# Mutating an antibody Fv against a DUF3806 protein

Target, a DUF3806 domain-containing protein from Serinibacter arcticus (possibly one domain of it): MPHISPLTDDVVGEILSVAPDGYARLGLIPEADPEEVLRAVEDVLHLHRRGGDELDRQDLITLGVVVGDVFVRNLGWEWANLTYPDGATAFAVLDETHAVGNQPMNWVYDIAGNANREIALVLGYNLVARGEWPPAQPGDALMLH

Starting Fv: VH: QVQLVQSGGGLVKPGGSLRLSCAASGFSLILNFYSWIRQAPGKGLEWVSDIIEFNQSIEYADFVKGRLTISRDNVKNSMYLHMNSLRVEDTAVYYCARHGQHKMVWGQGTLVTVSA VL: EIVMTQSPGTLSLSPGETATLSCRASQMVKSKSFAWYQQRRGQAPRLLIYGASTRATDTPDRFRGSGSGTDFILTISRLEPEDFAVYYCQYNFSSPWTFGQGTKLEIK

Here is the predicted structure of the unmutated complex.
């Protein structure tokens, strides 16, 4: 299981500076309906995989930040840093008990780079919004995607 | 303001090893990606490697394959280039650089000299 | 892989003149990921123009970037002594990073 630690103030500051750019890119505001936001991200990813308006690394970071922000703003989830036994690290958004989460930048990056990866941001959000996830204990940080 | 401060470098014999350091201030290395770029004396700029922090994806140029590796210290907000099996043709100034949304920040450069 | 080709290799001019530097990409590139760098002797490169035409912080207004697709131009009006340096174009959309080979702007 990963070690969970809070983000540094510098990383929080970067997320706060990047998220507005992401919503603006989608033609939306942070207060928009979460399904509308996530569907807009899905649409951009579909276009990218079809060879239209390819996304660069910064685009993918920005979209990942928006995805994470949707979980934070609408479900009360929180950003955290995960450190795995092999030393690998990842940014995640976790539910309030730290039982489950996702890694939004990795999620978006994997979708963009793998034509076989299902684009299911809206579905994934709606499931956890209803409290539907595999058995997990507080602190497990089980990654759902 | 964003700054990258480099250290390390120096004179080493062929087959030797060195570690270059790149310390960041005024921002976190975690959300961005960084590059190492080198410049041999009198030559142009040559990409060496990239690291994307959020997924730890690392790419290297073919000419350094297996000899150079990147590592990271999140506590010190620093990136390192570990250089092994150095050759005379690795002699260059090595720059670290951070990719920003509206600008790119360069370190001041570190000279590595590989000579018998 | 995208190759960036700069011309001329060397440009000899006097202060007060206008320099025109060209960079051609081997295929269509996204302007948002196209940049120009200046490197004065003994210094690190510094960003001049990003997004093909937008001046970076502290770039004087005599530097102007233009072009799109495969053809990009850096124009430097009213050359000053500190402008005599090497200039690189760069495309940074994805790895590997590709730099042009450089244009040296030298005093006549």
């Amino acid at each position: 299981m990963p070690h969970i630690s809070p983000l540094t103030d510098d990383v929080v500051g970067e997320i706060l500076s990047v998220a507005p750019d992401g919503y603006a890119r989608l033609g939306l505001i942070p207060e928009a309906d979460p399904e509308e936001v996530l569907r807009a991200v899905e649409d951009v990813l579909h276009l990218h995989r079809r060879g239209g308006d390819e996304l660069d690394r910064q685009d993918l970071i920005t979209l990942g930040v928006v995805v994470g922000d949707v979980f934070v703003r609408n479900l009360g989830w929180e950003w955290a840093n995960l450190t795995y036994p092999d030393g690998a690290t990842a940014f995640a958004v976790l539910d309030e008990t730290h039982a489950v989460g996702n890694q939004p930048m990795n999620w978006v990056y994997d979708i963009a780079g793998n034509a076989n990866r299902e684009i299911a941001l809206v579905l994934g959000y709606n499931l956890v919004a209803r409290g539907e996830w595999p058995p997990a204990q507080p602190g497990d940080a089980l990654m759902l995607h | 303001q964003v700054q990258l401060v480099q250290s390390g470098g120096g004179l080493v014999k062929p087959g030797g090893s060195l570690r270059l350091s790149c310390a960041a201030s005024g921002f976190s290395l975690i959300l961005n990606f960084y590059s190492w770029i080198r410049q041999a004396p009198g030559k142009g700029l040559e990409w060496v490697s990239d690291i994307i922090e959020f997924n730890q994806s690392i790419e290297y140029a073919d000419f350094v394959k297996g000899r150079l590796t990147i590592s990271r210290d999140n506590v010190k907000n620093s990136m390192y280039l570990h250089m092994n099996s150095l050759r005379v043709e690795d002699t260059a100034v090595y720059y670290c650089a951070r990719h920003g949304q509206h600008k790119m920040v360069w370190g001041q450069g570190t000279l590595v000299t590989v000579s018998a | 892989e995208i190759v960036m080709t700069q011309s001329p290799g060397t440009l000899s001019l006097s202060p007060g003149e206008t320099a025109t530097l060209s960079c051609r990409a081997s295929q269509m590139v996204k302007s948002k990921s196209f940049a120009w760098y200046q490197q004065r002797r003994g210094q690190a490169p510094r960003l001049l123009i990003y997004g093909a035409s937008t001046r970076a912080t502290d770039t004087p207004d005599r530097f102007r970037g233009s072009g799109s697709g495969t053809d990009f131009i850096l124009t430097i009006s009213r050359l000053e002594p500190e402008d005599f340096a090497v200039y690189y174009c760069q495309y940074n959309f994805s790895s590997p990073w590709t730099f042009g080979q450089g244009t040296k702007l030298e005093i006549k």

The target site was largely helical and acidic. It included Asp10, Val11 and Glu14, a loop running from Asp53 to Asp56, the adjoining Arg57, Gln58 and Asp59, and a hydrophobic patch of Ile61, Phe91, Met105 and Tyr109. Numbering is sequential along each chain, not an antibody scheme.

All structures and binding outcomes here were computed, not measured. Each variant was built on and compared with the incumbent, the best design up to that point.

## Variant 1

Heavy-chain Leu31 to His and Phe54 to Tyr were together predicted to be deleterious. Leu31 had rested on target Val11, Glu14, Ile15 and Phe91, and Phe54 on target Ile61, Met105, Asn106 and Tyr109. Both replacements added polarity against largely nonpolar surfaces, a plausible cost, but the variant could not be placed reliably.

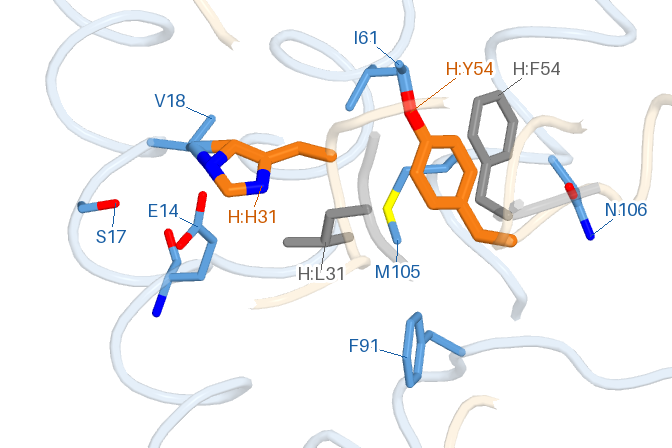
Heavy-chain Leu31 to His and Phe54 to Tyr near target Glu14, Ile61 and Met105, with old side chains gray, new ones orange and target residues blue. Only one of the repeated predictions is pictured each time, with dashes for its possible hydrogen bonds; a bond that most other predictions lack is treated as absent in the text.

## Variant 2

With heavy-chain Asn55 to Asp, light-chain Lys32 to Arg and light-chain Ser33 to Gln, predicted affinity decreased. Asn55 had lain against target Tyr109, Lys32 had formed a salt bridge with target Asp59, and Ser33 had grazed target Asp56. The new binding geometry was uncertain, leaving the loss unexplained.

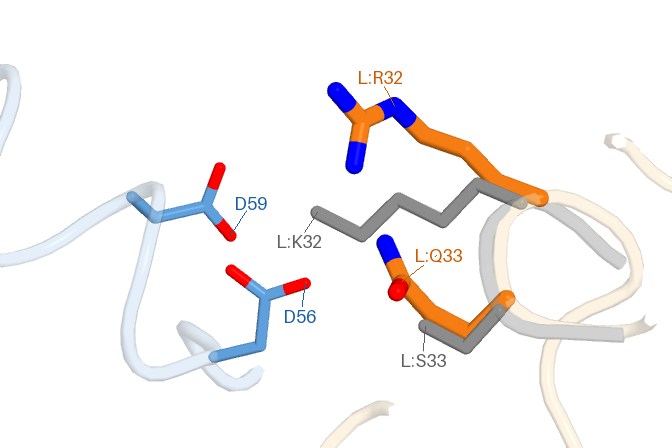
Light-chain Lys32 to Arg and Ser33 to Gln, overlaid on the incumbent's pose beside target Asp56 and Asp59.

## Variant 3

Heavy-chain Ile52 to Leu and Ser57 to Asp were computed to be favorable. Ser57 had scarcely reached target Tyr109, whereas Asp57 hydrogen-bonded to it, as suits a carboxylate near a phenol. Leu52 kept its contact with that tyrosine, although both it and heavy-chain Phe33 lost touch with target Arg57. The new bond may have outweighed those losses. This variant became the incumbent.

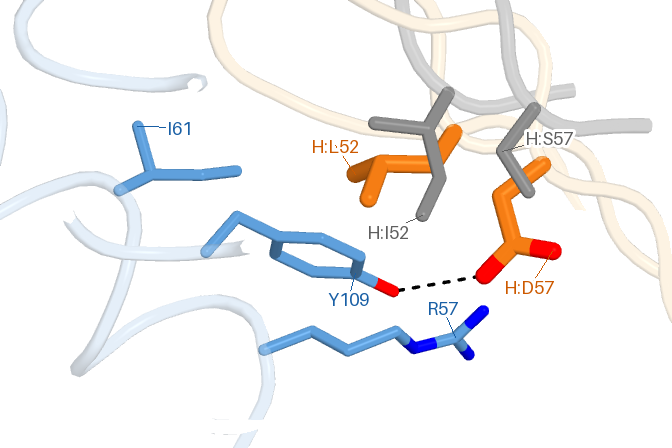
Heavy-chain Ile52 to Leu and Ser57 to Asp with target Arg57, Ile61 and Tyr109.

## Variant 4

Heavy-chain Phe27 to Trp and Phe54 to Thr were expected to reduce affinity sharply. Phe27 had leaned on target Asp10, while Phe54 had covered the patch around target Ile61 and Met105. Threonine was probably too small to do the same, though no dependable pose emerged and the bulkier Trp27 may have contributed.

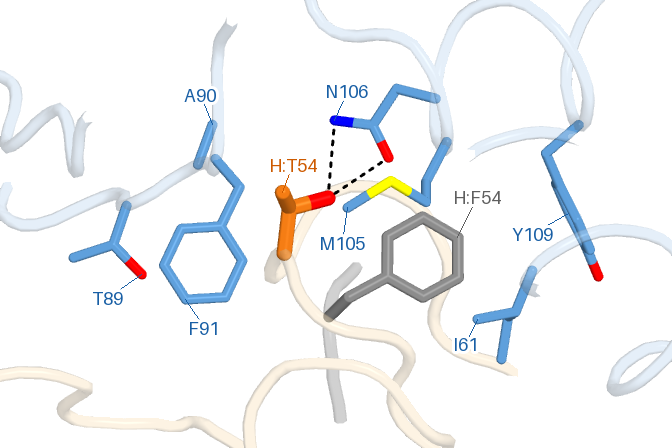
Heavy-chain Phe54 to Thr among target Ile61, Met105, Asn106 and Tyr109.

## Variant 5

Light-chain Thr54 to Asn and Phe93 to Leu were predicted to be deleterious. Position 54 made no lasting target contact in either form. In CDR-L3, Phe93 had spanned target Glu54, Leu55 and Asp56, but leucine missed Leu55. That lost hydrophobic contact was the likelier cause, and it came with gains at target Arg57 from heavy-chain Phe33 and Glu59 that did not compensate.

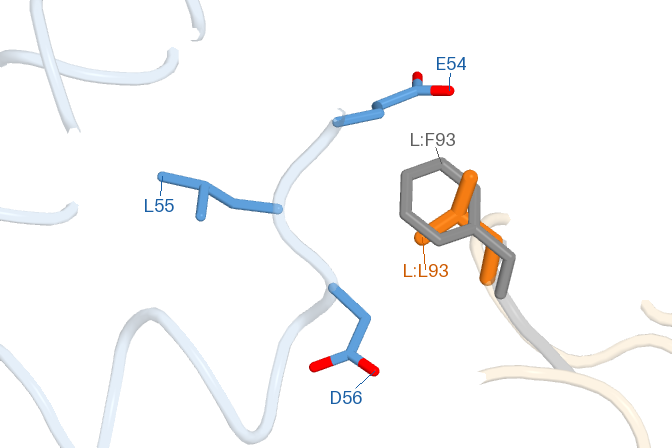
Light-chain Phe93 to Leu against target Glu54, Leu55 and Asp56.

## Variant 6

Heavy-chain Phe27 to Gln, Leu29 to Lys and Ile30 to Val, all in CDR-H1, increased predicted affinity. Gln27 stayed against target Asp10. Lys29 settled onto target Glu14, which leucine had only brushed, bringing positive charge to an acidic helix. Val30 gave up target Val11, kept Phe91, and added Met105 and Glu14, hydrogen-bonding to the latter through its backbone.

Neighboring heavy-chain Leu31 also gained a backbone hydrogen bond to target Gln58, suggesting that the loop had reseated as a whole. All three mutations were carried forward.

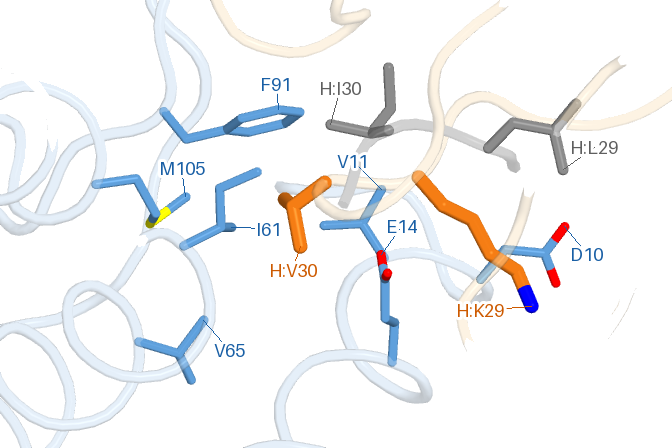
Heavy-chain Leu29 to Lys and Ile30 to Val near target Val11, Glu14, Phe91 and Met105.

## Variant 7

Heavy-chain Asp57 to Thr with light-chain Phe93 to Thr was computed to be strongly unfavorable. Thr57 still touched target Tyr109 but lost the hydrogen bond. Thr93 formed hydrogen bonds to target Glu54 and, through its backbone, Arg57, yet no longer covered Leu55 or Asp56. The new polar contacts apparently could not replace what the ring and carboxylate had supplied.

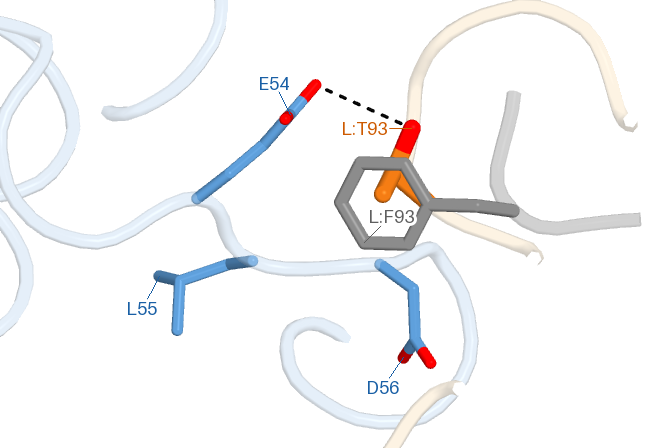
Light-chain Phe93 to Thr beside target Glu54, Leu55 and Asp56.

## Variant 8

Heavy-chain Phe33 to Leu, light-chain Lys30 to Tyr and light-chain Lys32 to Arg were expected to enhance affinity. Leu33 held target Arg57 but released Gln58. Tyr30 extended the contact with target Glu54 to Asp53, offering the loop a broad ring face. Arg32 preserved the salt bridge to target Asp59 and added a hydrogen bond to the Glu54 backbone, as its branched guanidinium allowed. Like lysine, it sat near the positive target Arg25.

The same arginine had appeared in variant 2, so its value either depended on context or was masked there. This variant took over as incumbent.

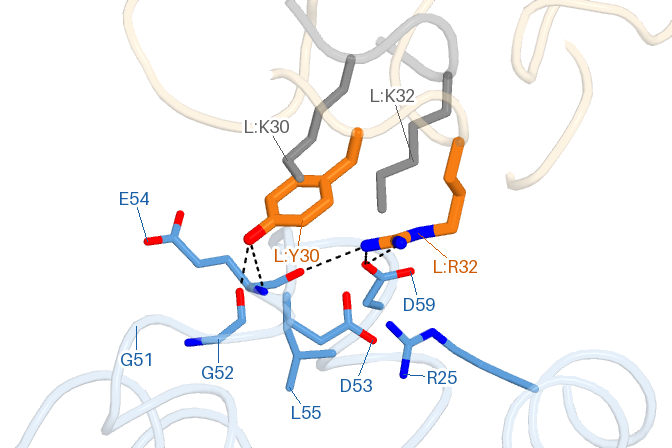
Light-chain Lys30 to Tyr and Lys32 to Arg with target Arg25, Asp53, Glu54 and Asp59.

## Variant 9

Heavy-chain Gly100 to Arg and light-chain Ser33 to Phe were predicted to be beneficial. The original residues had made only glancing contact, with target Gln58 and Asp56 respectively. Arg100 reached from CDR-H3 to form a salt bridge with target Glu14, and Phe33 lay across target Glu54 and Asp56. Both filled underused space, so either could have driven the gain. Both were kept in the new incumbent.

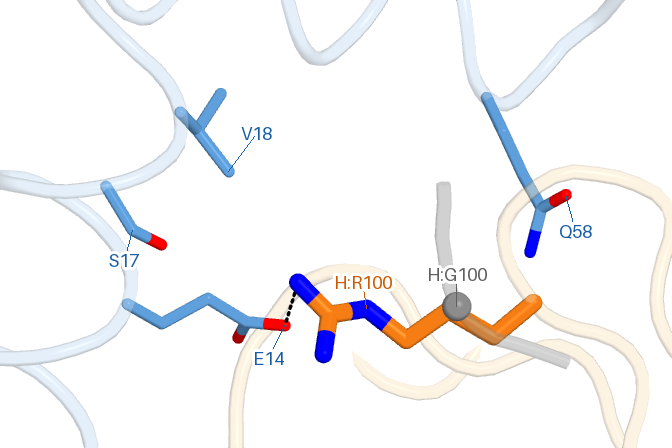
Heavy-chain Gly100 to Arg near target Glu14, Ser17, Val18 and Gln58.

## Variant 10

Predicted affinity decreased with heavy-chain Gln27 to Phe, light-chain Val29 to Leu and light-chain Phe93 to Leu. Phe27 lost glutamine's faint contact with target Thr8 and Asp10, and light-chain position 29 remained out of steady contact. Leu93 again failed to reach target Leu55, echoing variant 5 and strengthening the case for a ring there.

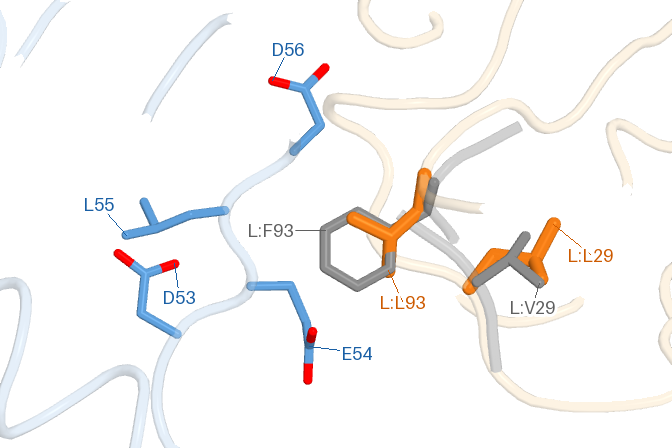
Light-chain Val29 to Leu and Phe93 to Leu beside the target loop from Asp53 to Asp56.

## Variant 11

Heavy-chain Leu52 to Thr and Phe54 to Trp, both in CDR-H2, were predicted to be highly deleterious. Leu52 had by then been touching target Arg57, Ile61 and Tyr109, but threonine retained only Arg57. Trp54 contacted target Arg57 and Ile61 while abandoning Met105, Asn106 and Tyr109. Together with the tyrosine and threonine variants at position 54, this suggested a close fit for phenylalanine, although it was never mutated alone.

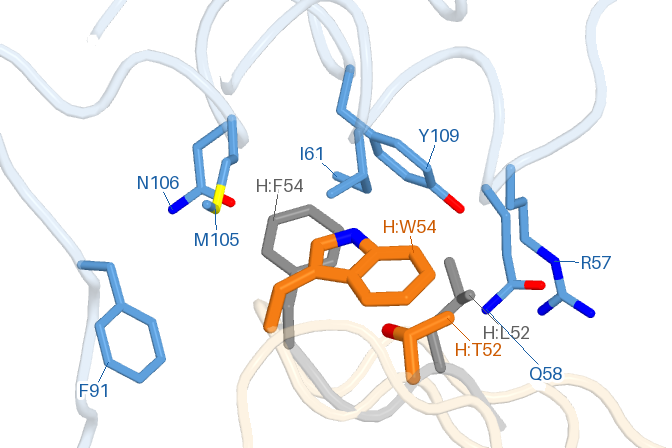
Heavy-chain Leu52 to Thr and Phe54 to Trp with target Arg57, Ile61, Met105 and Tyr109.

## Variant 12

Heavy-chain Leu31 to Asn, Asn32 to Ser and Leu33 to Asp caused a large drop in predicted affinity. Asn31 stayed on target Ile61 and hydrogen-bonded to Thr62 and the Gln58 backbone, but lost leucine's backbone bond to Glu14. Position 32 remained marginal, and Asp33 added a salt bridge to target Arg57.

Meanwhile, heavy-chain Lys29 left target Asp10 and Glu14. The new bonds probably did not repay that disruption and the cost of stripping water from polar groups where leucines had been.

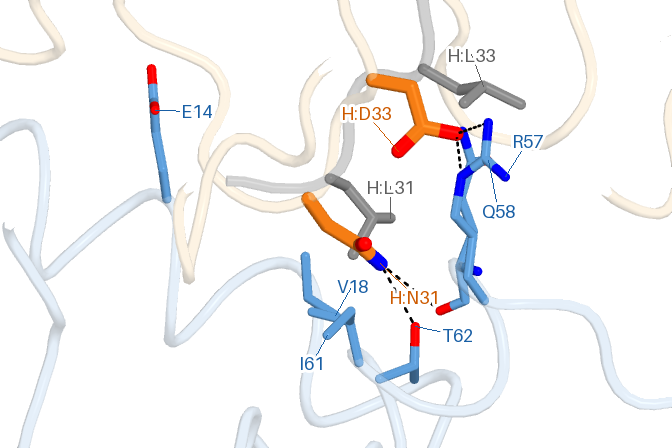
Heavy-chain Leu31 to Asn and Leu33 to Asp near target Arg57, Gln58, Ile61 and Thr62.

## Variant 13

Heavy-chain Ser28 to Ile with light-chain Tyr30 to Met was computed to be unfavorable. Position 28 only skimmed target Asp10 and Val11 with either side chain. Met30 lay against target Asp53 and Glu54 but lacked the hydrogen bond that Tyr30 made to the Asp53 backbone in the incumbent. That bond may have mattered, though CDR-H1 contacts also shifted.

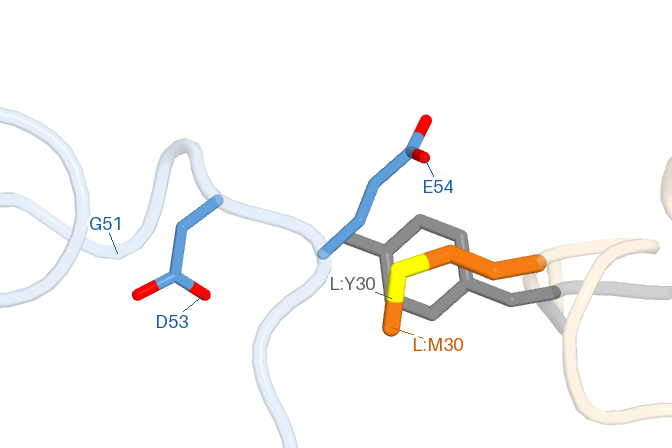
Light-chain Tyr30 to Met beside target Gly51, Asp53 and Glu54.

## Variant 14

Heavy-chain Gln27 to Phe and Lys29 to Met were expected to reduce affinity. Phe27 merely grazed target Glu14, and Met29 lost lysine's contacts with target Asp10 and Glu14. Heavy-chain Val30 and Leu31 also lost their backbone hydrogen bonds to Glu14. Since methionine resembles lysine in length, the positive charge may have helped hold the loop against this helix.

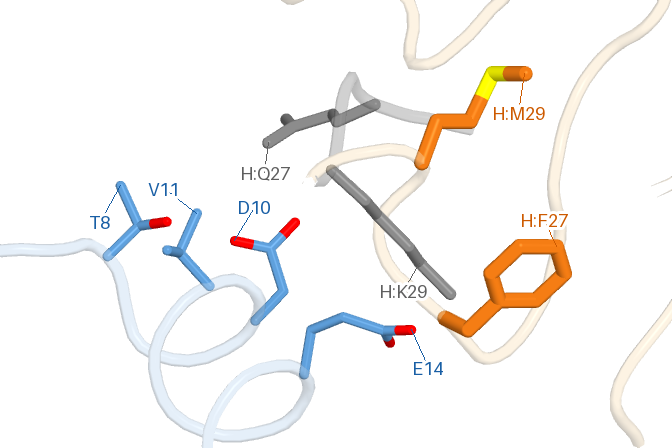
Heavy-chain Gln27 to Phe and Lys29 to Met near target Thr8, Asp10, Val11 and Glu14.

## Variant 15

Heavy-chain Val30 to Met, Leu52 to Ala and Arg100 to Glu were computed to be markedly unfavorable. Val30 had nestled among target Val11, Phe91 and Met105, Leu52 had bridged target Arg57, Ile61 and Tyr109, and Arg100 had paired with target Glu14. Charge repulsion at position 100 and lost packing at 52 were plausible causes, but the pose was too uncertain to confirm either.

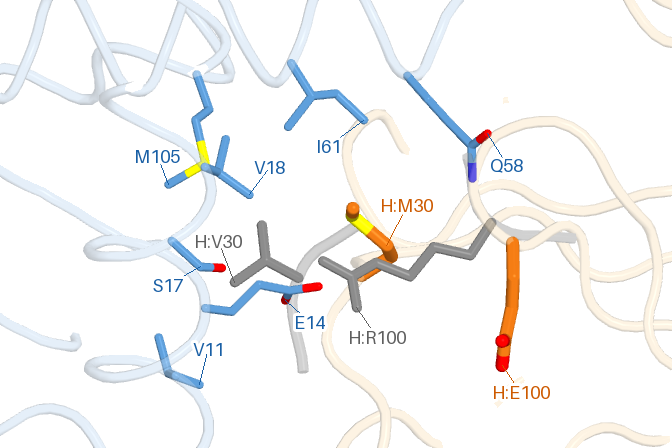
Heavy-chain Val30 to Met and Arg100 to Glu, overlaid on the incumbent's pose near target Val11, Glu14 and Met105.

## The resulting design

Variant 9 was the best overall, with a confidently modelled interface and much higher predicted affinity than the start. It carried the mutations of variants 3, 6, 8 and 9.

Final Fv: VH: QVQLVQSGGGLVKPGGSLRLSCAASGQSKVLNLYSWIRQAPGKGLEWVSDILEFNQDIEYADFVKGRLTISRDNVKNSMYLHMNSLRVEDTAVYYCARHRQHKMVWGQGTLVTVSA VL: EIVMTQSPGTLSLSPGETATLSCRASQMVYSRFFAWYQQRRGQAPRLLIYGASTRATDTPDRFRGSGSGTDFILTISRLEPEDFAVYYCQYNFSSPWTFGQGTKLEIK

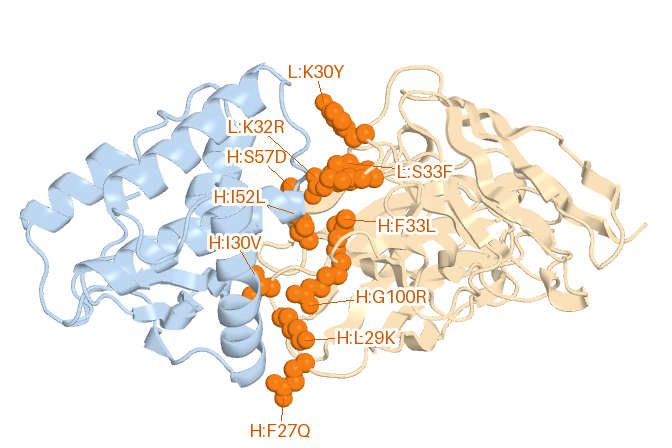
The final complex, with the target pale blue, the binder pale orange and side chains differing from the start as orange spheres.

## What this target wants

The predictions favored nonpolar heavy-chain side chains over the patch formed by target Ile61, Phe91, Met105 and Tyr109: Val30, Leu31, Leu52 and Phe54. Around it, they favored complementary heavy-chain polar groups, with Lys29 and Arg100 facing target Glu14, Asp57 bonding to target Tyr109, and the unchanged Asp50 and Glu59 pairing with target Arg57.

On the target loop from Asp53 to Asp56, they favored light-chain aromatics: Tyr30 for a backbone hydrogen bond, Phe33 for coverage, and Phe93 to reach Leu55. Light-chain Arg32 supplied positive charge for target Asp59.

They disfavored variants that replaced heavy-chain Phe54, shrank heavy-chain Leu52 or light-chain Phe93, made heavy-chain Leu31 polar, or removed positive charge near target Glu14. Added polar bonds did not rescue variants that gave up hydrophobic packing. Because mutations always came in groups, each single-position preference remained an inference.